# Side-chain mutations in a minibinder against ribonuclease H

This site on ribonuclease H from Microvirga tunisiensis posed a mixed chemical problem: a binder had to cover nonpolar helical surfaces, accommodate the charged residues beside them, and meet the backbone of an exposed strand. All structures and binding outcomes here were computed, not measured, and may be mistaken.

Target sequence: MTNEHAEPVIVAYVNGHTVGNPGPGGWGIAALAKNGTFQELSGTALGSVTNNQMELLAAIALFSRLDRRTEVIVYADSQYLIHGMNEYLAKWKQKAWRTSDGKPVKNAEFWILLDRLTSRHRVTWNWVPGQFISPGNDVADRLAQTAANSQQLAA

Starting 80-residue binder: MKKKNKKDKKKEDKKEYKEELKEAAKLFAKLLEEFLGIPFDIEDYVDIDDDSTTEELERALDKYEEEFIKALRKKIIVNR

The predicted pose of the binder on its target:
Amino acid sequence: MTNEHAEPVIVAYVNGHTVGNPGPGGWGIAALAKNGTFQELSGTALGSVTNNQMELLAAIALFSRLDRRTEVIVYADSQYLIHGMNEYLAKWKQKAWRTSDGKPVKNAEFWILLDRLTSRHRVTWNWVPGQFISPGNDVADRLAQTAANSQQLAA
Amino acid sequence: MKKKNKKDKKKEDKKEYKEELKEAAKLFAKLLEEFLGIPFDIEDYVDIDDDSTTEELERALDKYEEEFIKALRKKIIVNR
């Protein structure tokens, strides 16, 4: 009789955006829990940031909201984020977050934090094409763009 | 001789892991301040040098993660 203790399941779309690259940035999340709860989340970051950093920050923000072990199915149109988590993360950890030439992996601080946050969950990372293909991705993209534009205007 | 070699290799692996933790701590401190604007001083929690134990460094990383998560949650906009 363990069905009442099944871990939560969340499907989430994450996206990042900058005005320029680097430039003012924003990120967005559209998340749907199996129980039907739906949330739209967004935010910005200080300073001039890259698109890739906002993609990472969106994912970090998603997992920052989870207080217990969760199954999370993540969709993103960022090949950087998806390939990093699916293909490169294990190699980076094995090499102490350094490339073969001894330099730190680019954005290592984001990757280390994301790895730590996701390790306590059951996570699947799926790439989706951008623009008008997935309504959830379109929501996350709009949220990220709106946040980035608001950051630009506040400058 | 092999015991000595295994002991020396184990000591080297532990030292390398410790250096990885120190680098992670430095990177986390920069992330908090540069991207979220939250001043954070690692020296309030642990002195990062050769005398720090691996456990002390791991606890510092947990604290950095906690502080980052608290700061980030306050900056998340819930639109719906």

The binder laid its second and third helices against the target and ran its tail along the strand. Each mutant was made from, and compared with, the best design up to that point, called the incumbent.

## Phe28Glu

Glutamate in place of Phe28 made predicted binding far worse. The ring, on the binder's second helix, had rested against target Ile112, Leu113 and Arg116, and the mutant could not be placed reliably. Burying a carboxylate on this largely nonpolar patch probably cost more than the nearby arginine could repay.

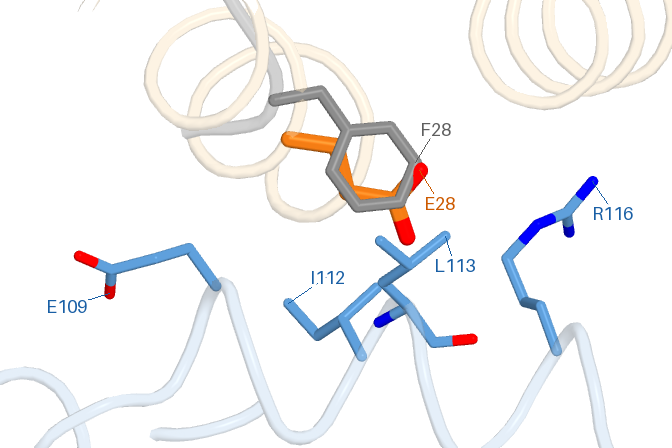
Phe28Glu near target Ile112, Leu113 and Arg116, with the old side chain gray, the new one orange and target residues blue. Dashes in these pictures mark polar contacts in a single prediction; the text goes by what most predictions agree on, which may be fewer bonds.

## Phe35Gln and Leu72Met

With glutamine in place of Phe35 and methionine in place of Leu72, the modelled interaction kept about the incumbent's strength. Gln35 retained target Phe110 but gave up Val49, Gln53 and a backbone hydrogen bond with Leu46. Met72, on the third helix, kept target Leu57 and Ala61 and exchanged Ile60 for Ser64. Neither mutation was adopted.

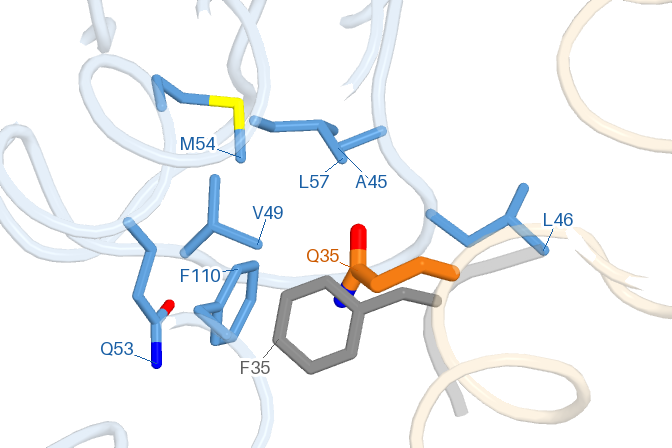
Phe35Gln beside target Leu46, Val49, Gln53 and Phe110.

## Phe35Gln

Per the model, glutamine in place of Phe35 alone probably left affinity unaltered. It only grazed target Ala45, Leu46 and Val49, suggesting that the ring's packing was dispensable. The incumbent stayed.

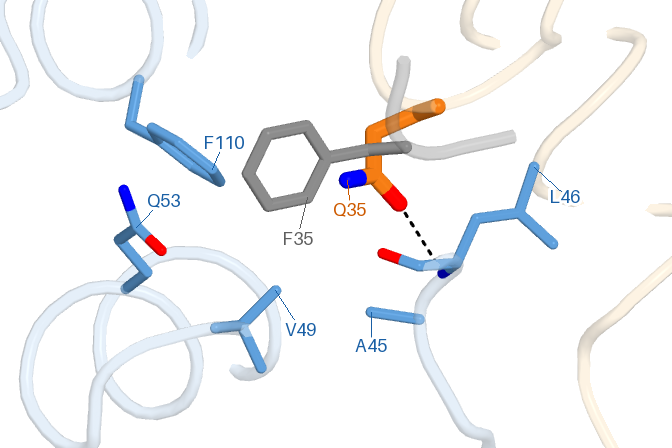
Phe35Gln near target Ala45, Leu46 and Val49.

## Glu65Asp and Leu72His

Aspartate in place of Glu65 with histidine in place of Leu72 was predicted to reduce affinity sharply. No dependable pose emerged. Glu65 had formed salt bridges with target Arg116 and Arg120, while Leu72 had covered target Leu57, Ile60 and Ala61. The shorter acid, the polar ring in nonpolar surroundings, or both could have been responsible.

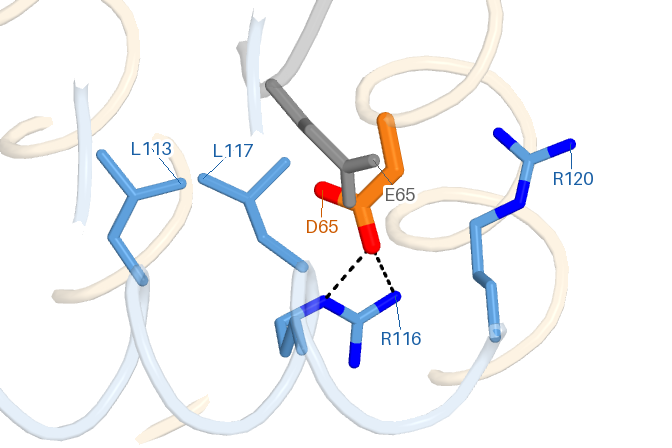
Glu65Asp beside target Arg116, Leu117 and Arg120.

## Ile76Leu

With leucine in place of Ile76, the complex was expected to form far less readily. This tail residue had nestled against target Trp27, Leu41 and Arg65, and the mutant's placement was uncertain. The contacts did not explain so large an effect from moving a methyl branch.

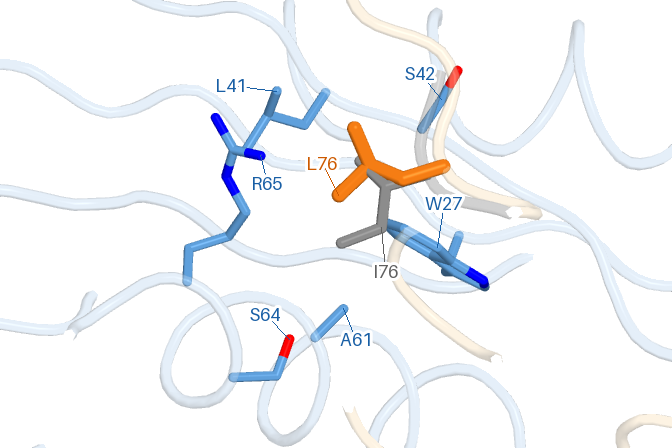
Ile76Leu among target Trp27, Leu41 and Arg65.

## Phe28Gln and Leu31His

Glutamine in place of Phe28 and histidine in place of Leu31 made computed binding far worse. Phe28 had covered target Ile112 and Leu113, and Leu31 had met target Glu109 and Phe110. The mutant had no trustworthy pose, plausibly because successive turns of a nonpolar helix face had become polar.

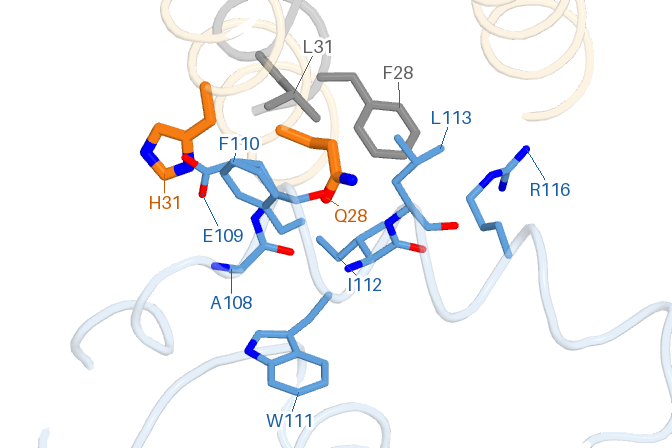
Phe28Gln and Leu31His, laid onto the incumbent's pose, near target Glu109, Phe110, Ile112 and Leu113.

## Phe35Trp and Ile77Leu

With tryptophan in place of Phe35 and leucine in place of Ile77, the predicted interaction lost strength. Trp35 kept the old contacts and added target Met54, while Leu77 preserved the backbone hydrogen bond to target Ser42. Elsewhere, binder Glu23 lost its salt bridge to target Arg98. Extra packing evidently guaranteed no gain, although the cause of the decline was unclear.

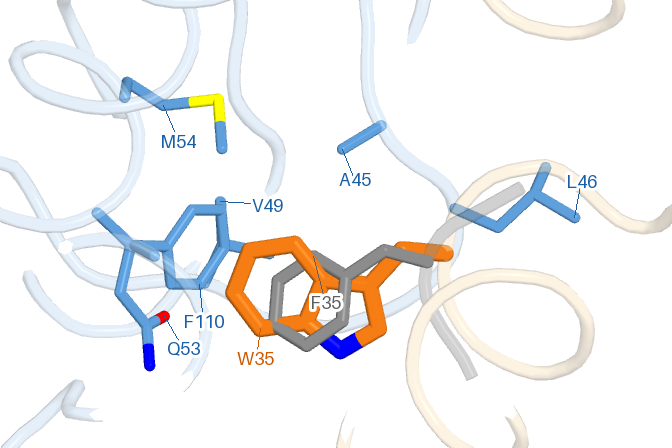
Phe35Trp beside target Val49, Gln53, Met54 and Phe110.

## Leu31Ile and Phe35Val

Per the model, isoleucine in place of Leu31 with valine in place of Phe35 probably did not alter affinity. Ile31 still met target Glu109 and Phe110. Val35 kept only the backbone bond to target Leu46, again suggesting that the ring was unnecessary. Neither mutation was retained.

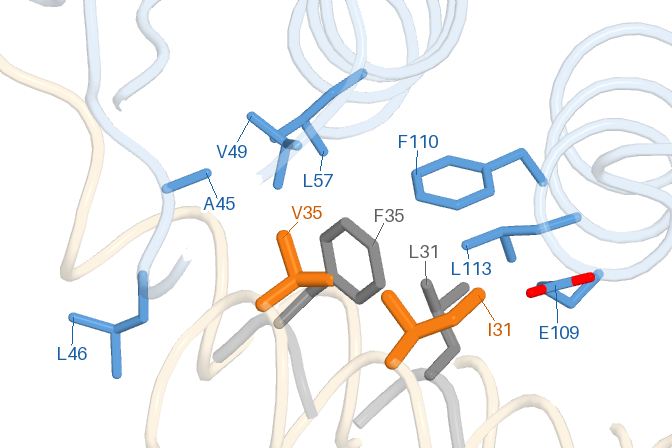
Leu31Ile and Phe35Val near target Leu46, Glu109 and Phe110.

## Ile76Ala and Asn79Tyr

Alanine in place of Ile76 with tyrosine in place of Asn79 was predicted to preserve affinity. Ala76 touched only target Trp27. Tyr79 lost the hydrogen bond to target Ser42 but held on to target Glu40 and Leu143. Tyrosine may have compensated, or bulk at position 76 may have been inessential. The incumbent stayed.

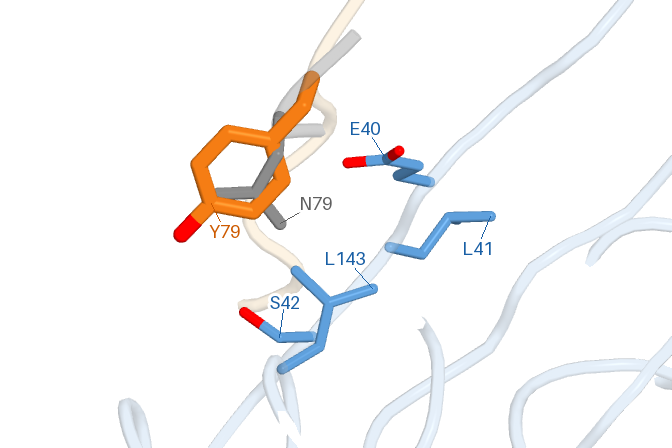
Asn79Tyr beside target Glu40, Ser42 and Leu143.

## Leu72Val

With valine in place of Leu72, the complex was expected to form less readily. Valine met target Ala61 and Ser64 but no longer Leu57 or Ile60. The tolerated methionine had also lost target Ile60, so reaching Leu57 with a nonpolar chain seemed to be what mattered.

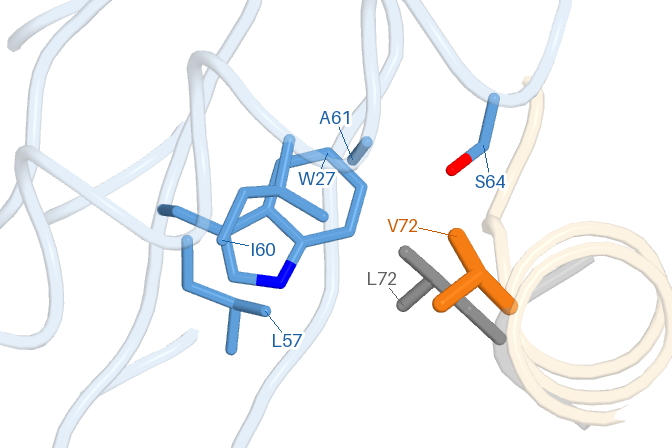
Leu72Val near target Leu57, Ile60, Ala61 and Ser64.

## Phe28Leu, Phe40Ile, Ile69Val and Leu72Met

Leucine in place of Phe28, isoleucine in place of Phe40, valine in place of Ile69 and methionine in place of Leu72 made predicted binding better. All were carried into a new incumbent.

Leu28 kept target Ile112 and Leu113 but released Arg116, Val69 kept only target Ser64, and Met72 reached target Leu57, Ala61 and Ser64. Binder loop position 40 made no lasting contact either way. Binder Leu31, Phe68 and Ile76 gained target Leu113, Ile60 and Ala61, respectively. Slimmer side chains may have let their neighbors settle closer, but no single mutation could be credited.

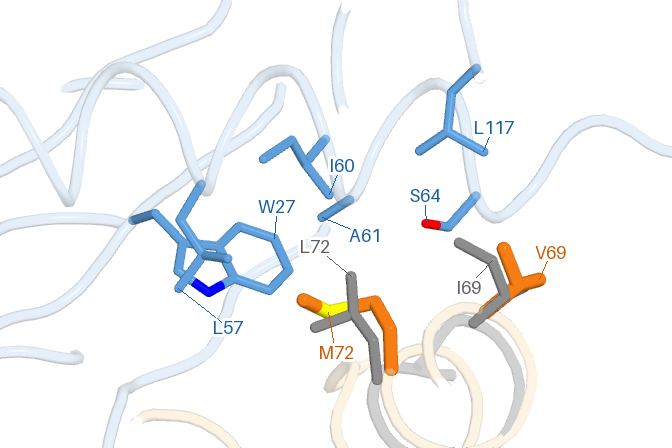
Leu72Met and Ile69Val near target Leu57, Ala61, Ser64 and Leu117.

## Leu27Ser, Glu34Arg, Leu61Phe and Arg73Phe

With serine in place of Leu27, arginine in place of Glu34, and phenylalanine in place of both Leu61 and Arg73, the modelled interaction lost much of its strength. Ser27 kept its contacts, and Arg34 found no steady partner. Phe61 spread over target Leu113, Arg116 and Leu117, while Phe73 traded polar bonds to target Ser64 and Asp67 for packing around target Trp27. The binder shifted, perhaps to fit the rings, and its Asp62 lost the salt bridge to target Arg116.

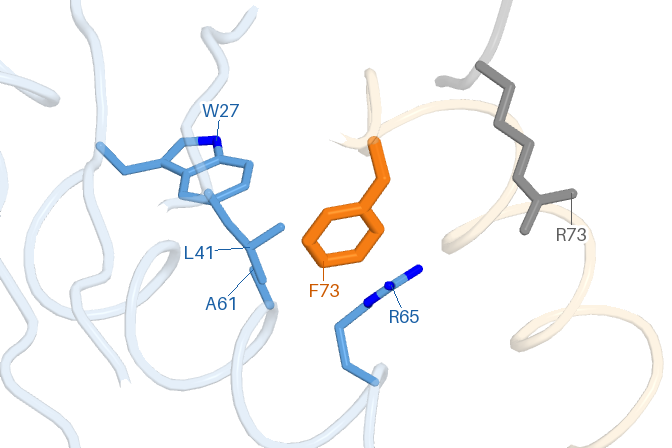
Arg73Phe near target Trp27, Leu41, Ala61 and Arg65, with the old binder laid onto the new pose.

## Glu65Tyr

Per the model, tyrosine in place of Glu65 probably lowered affinity. The ring lay against target Leu113 and Arg116, but the salt bridges to target Arg116 and Arg120 disappeared. Neutral packing apparently could not replace charge pairing at this basic patch.

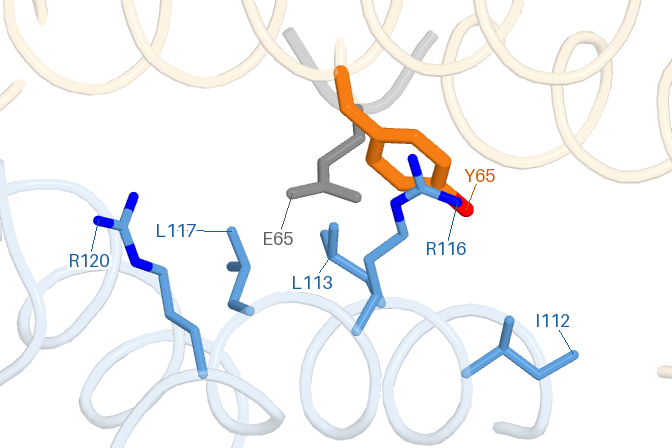
Glu65Tyr beside target Leu113, Arg116 and Arg120.

## Leu31Val and Val69Glu

Valine in place of Leu31 with glutamate in place of Val69 was predicted to reduce affinity greatly. The mutant's pose was unresolved. Leu31 had spanned target Glu109, Phe110 and Leu113, and Val69 had faced target Ser64. Lost reach or a partly buried charge could have accounted for the result.

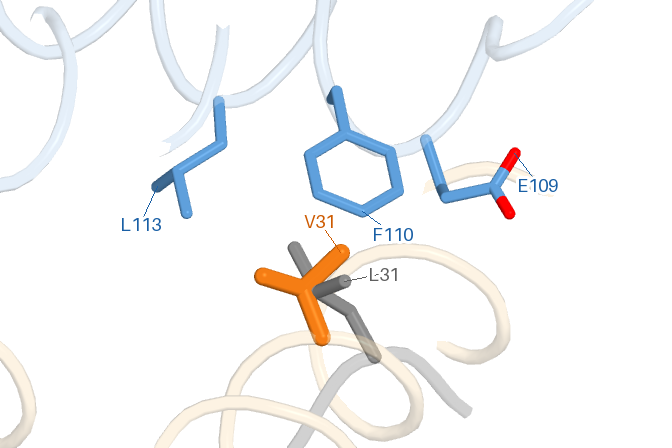
Leu31Val near target Glu109, Phe110 and Leu113.

## Phe35Ile, Leu61Arg, Asp62Val and Glu65Asp

With isoleucine in place of Phe35, arginine in place of Leu61, valine in place of Asp62 and aspartate in place of Glu65, the complex was expected to form less readily. Ile35 left target Phe110 for Ala45 and the Leu46 backbone. Val62 lost the salt bridge to target Arg116, which binder Arg61 now abutted, and Asp65 no longer reached target Arg120. Poorer charge matching was a plausible cause.

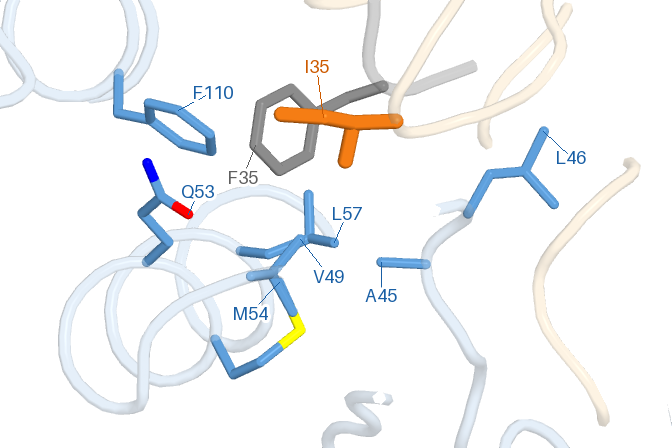
Phe35Ile beside target Ala45, Leu46 and Phe110.

## Leu28Ala and Leu61Lys

Alanine in place of Leu28 and lysine in place of Leu61 made computed binding far worse. Ala28 lost target Ile112 and only brushed Leu113, and binder Leu31 slipped from target Glu109 and Leu113. Lys61 brought positive charge against target Arg116. Both underpacking and repulsion may have contributed.

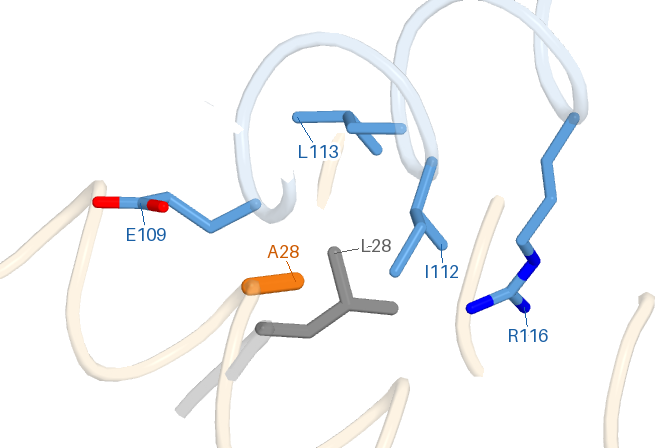
Leu28Ala near target Ile112, Leu113 and Arg116.

## Leu31Ile, Arg73Asn, Val78Trp and Asn79Lys

With isoleucine in place of Leu31, asparagine in place of Arg73, tryptophan in place of Val78 and lysine in place of Asn79, the predicted interaction weakened. Ile31 kept its partners, and Trp78 added target Arg65. However, Asn73 lacked the salt bridge to target Asp67, and Lys79 retained only backbone pairing with target Glu40. These losses may have outweighed the added packing.

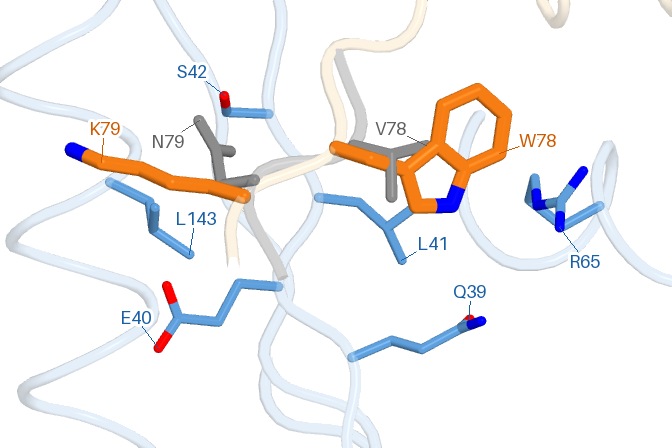
Val78Trp and Asn79Lys near target Glu40, Leu41, Ser42 and Arg65.

## Phe35Gln

Per the model, glutamine in place of Phe35 probably boosted affinity in this background, and the mutant became the incumbent. Gln35 released target Val49 and Gln53, kept Phe110, and hydrogen-bonded to the Leu46 backbone. It had lacked that bond in the starting design, where the mutation was neutral, so the intervening mutations may have positioned the amide better.

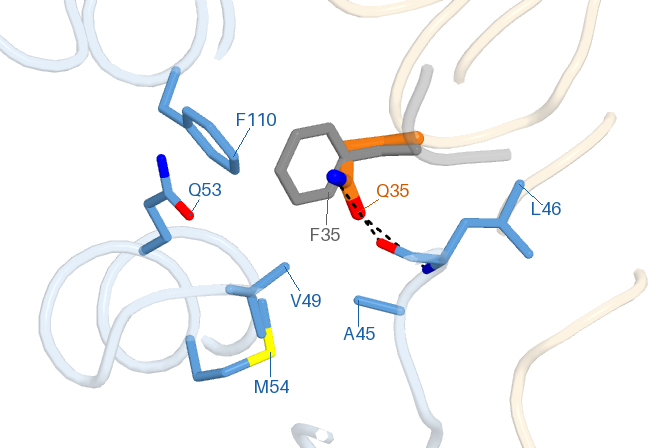
Phe35Gln beside target Leu46, Val49 and Phe110.

## Ala24Glu and Tyr64Leu

Glutamate in place of Ala24 with leucine in place of Tyr64 was predicted to enhance affinity, and both were kept. Glu24 lay against target Ile112 as alanine had, and binder position 64 had no persistent target contact before or after. Binder Glu65 lost contact with target Leu113. These contacts left the gain unexplained.

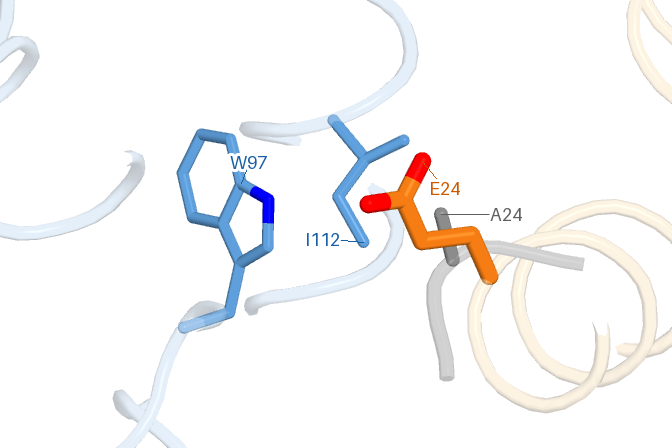
Ala24Glu near target Trp97 and Ile112.

## The resulting design and the target's preferences

The best design carried Glu24, Leu28, Gln35, Ile40, Leu64, Val69 and Met72. It was predicted to bind far better than the starting design, with a confidently modelled interface.

Final sequence: MKKKNKKDKKKEDKKEYKEELKEEAKLLAKLLEEQLGIPIDIEDYVDIDDDSTTEELERALDKLEEEFVKAMRKKIIVNR

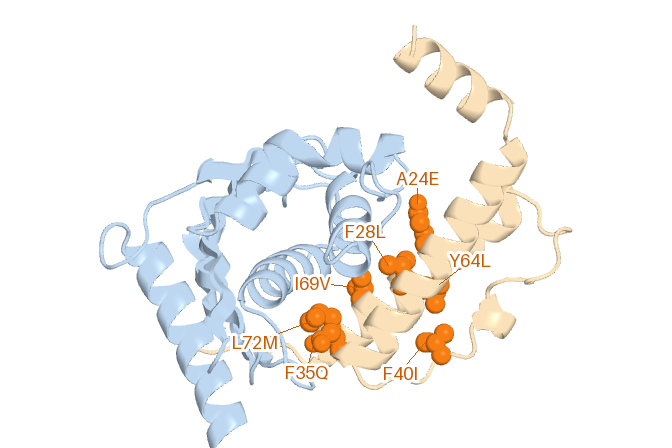
The final complex, with the target pale blue, the binder pale orange and the mutated side chains as orange spheres.

The predictions favored a nonpolar core of moderate bulk. Leucines at binder positions 28 and 31 covered target Phe110, Ile112 and Leu113, supported by binder Phe68, while leucine or methionine at 72 reached target Leu57. Around that core they favored acids at 62 and 65 facing target Arg116 and Arg120, and glutamine at 35 when it could reach the target's Leu46 backbone. In the tail, isoleucine was strongly preferred to leucine at 76, and positions 77 and 79 paired with the target strand through their backbones.

The predictions disfavored charge at binder position 28, a short side chain at 72 and loss of the acid at 65. Polar residues elsewhere in the core, added aromatic bulk at 61 and 73, and positive charge beside target Arg116 also appeared best avoided, although that evidence came only from combined mutations.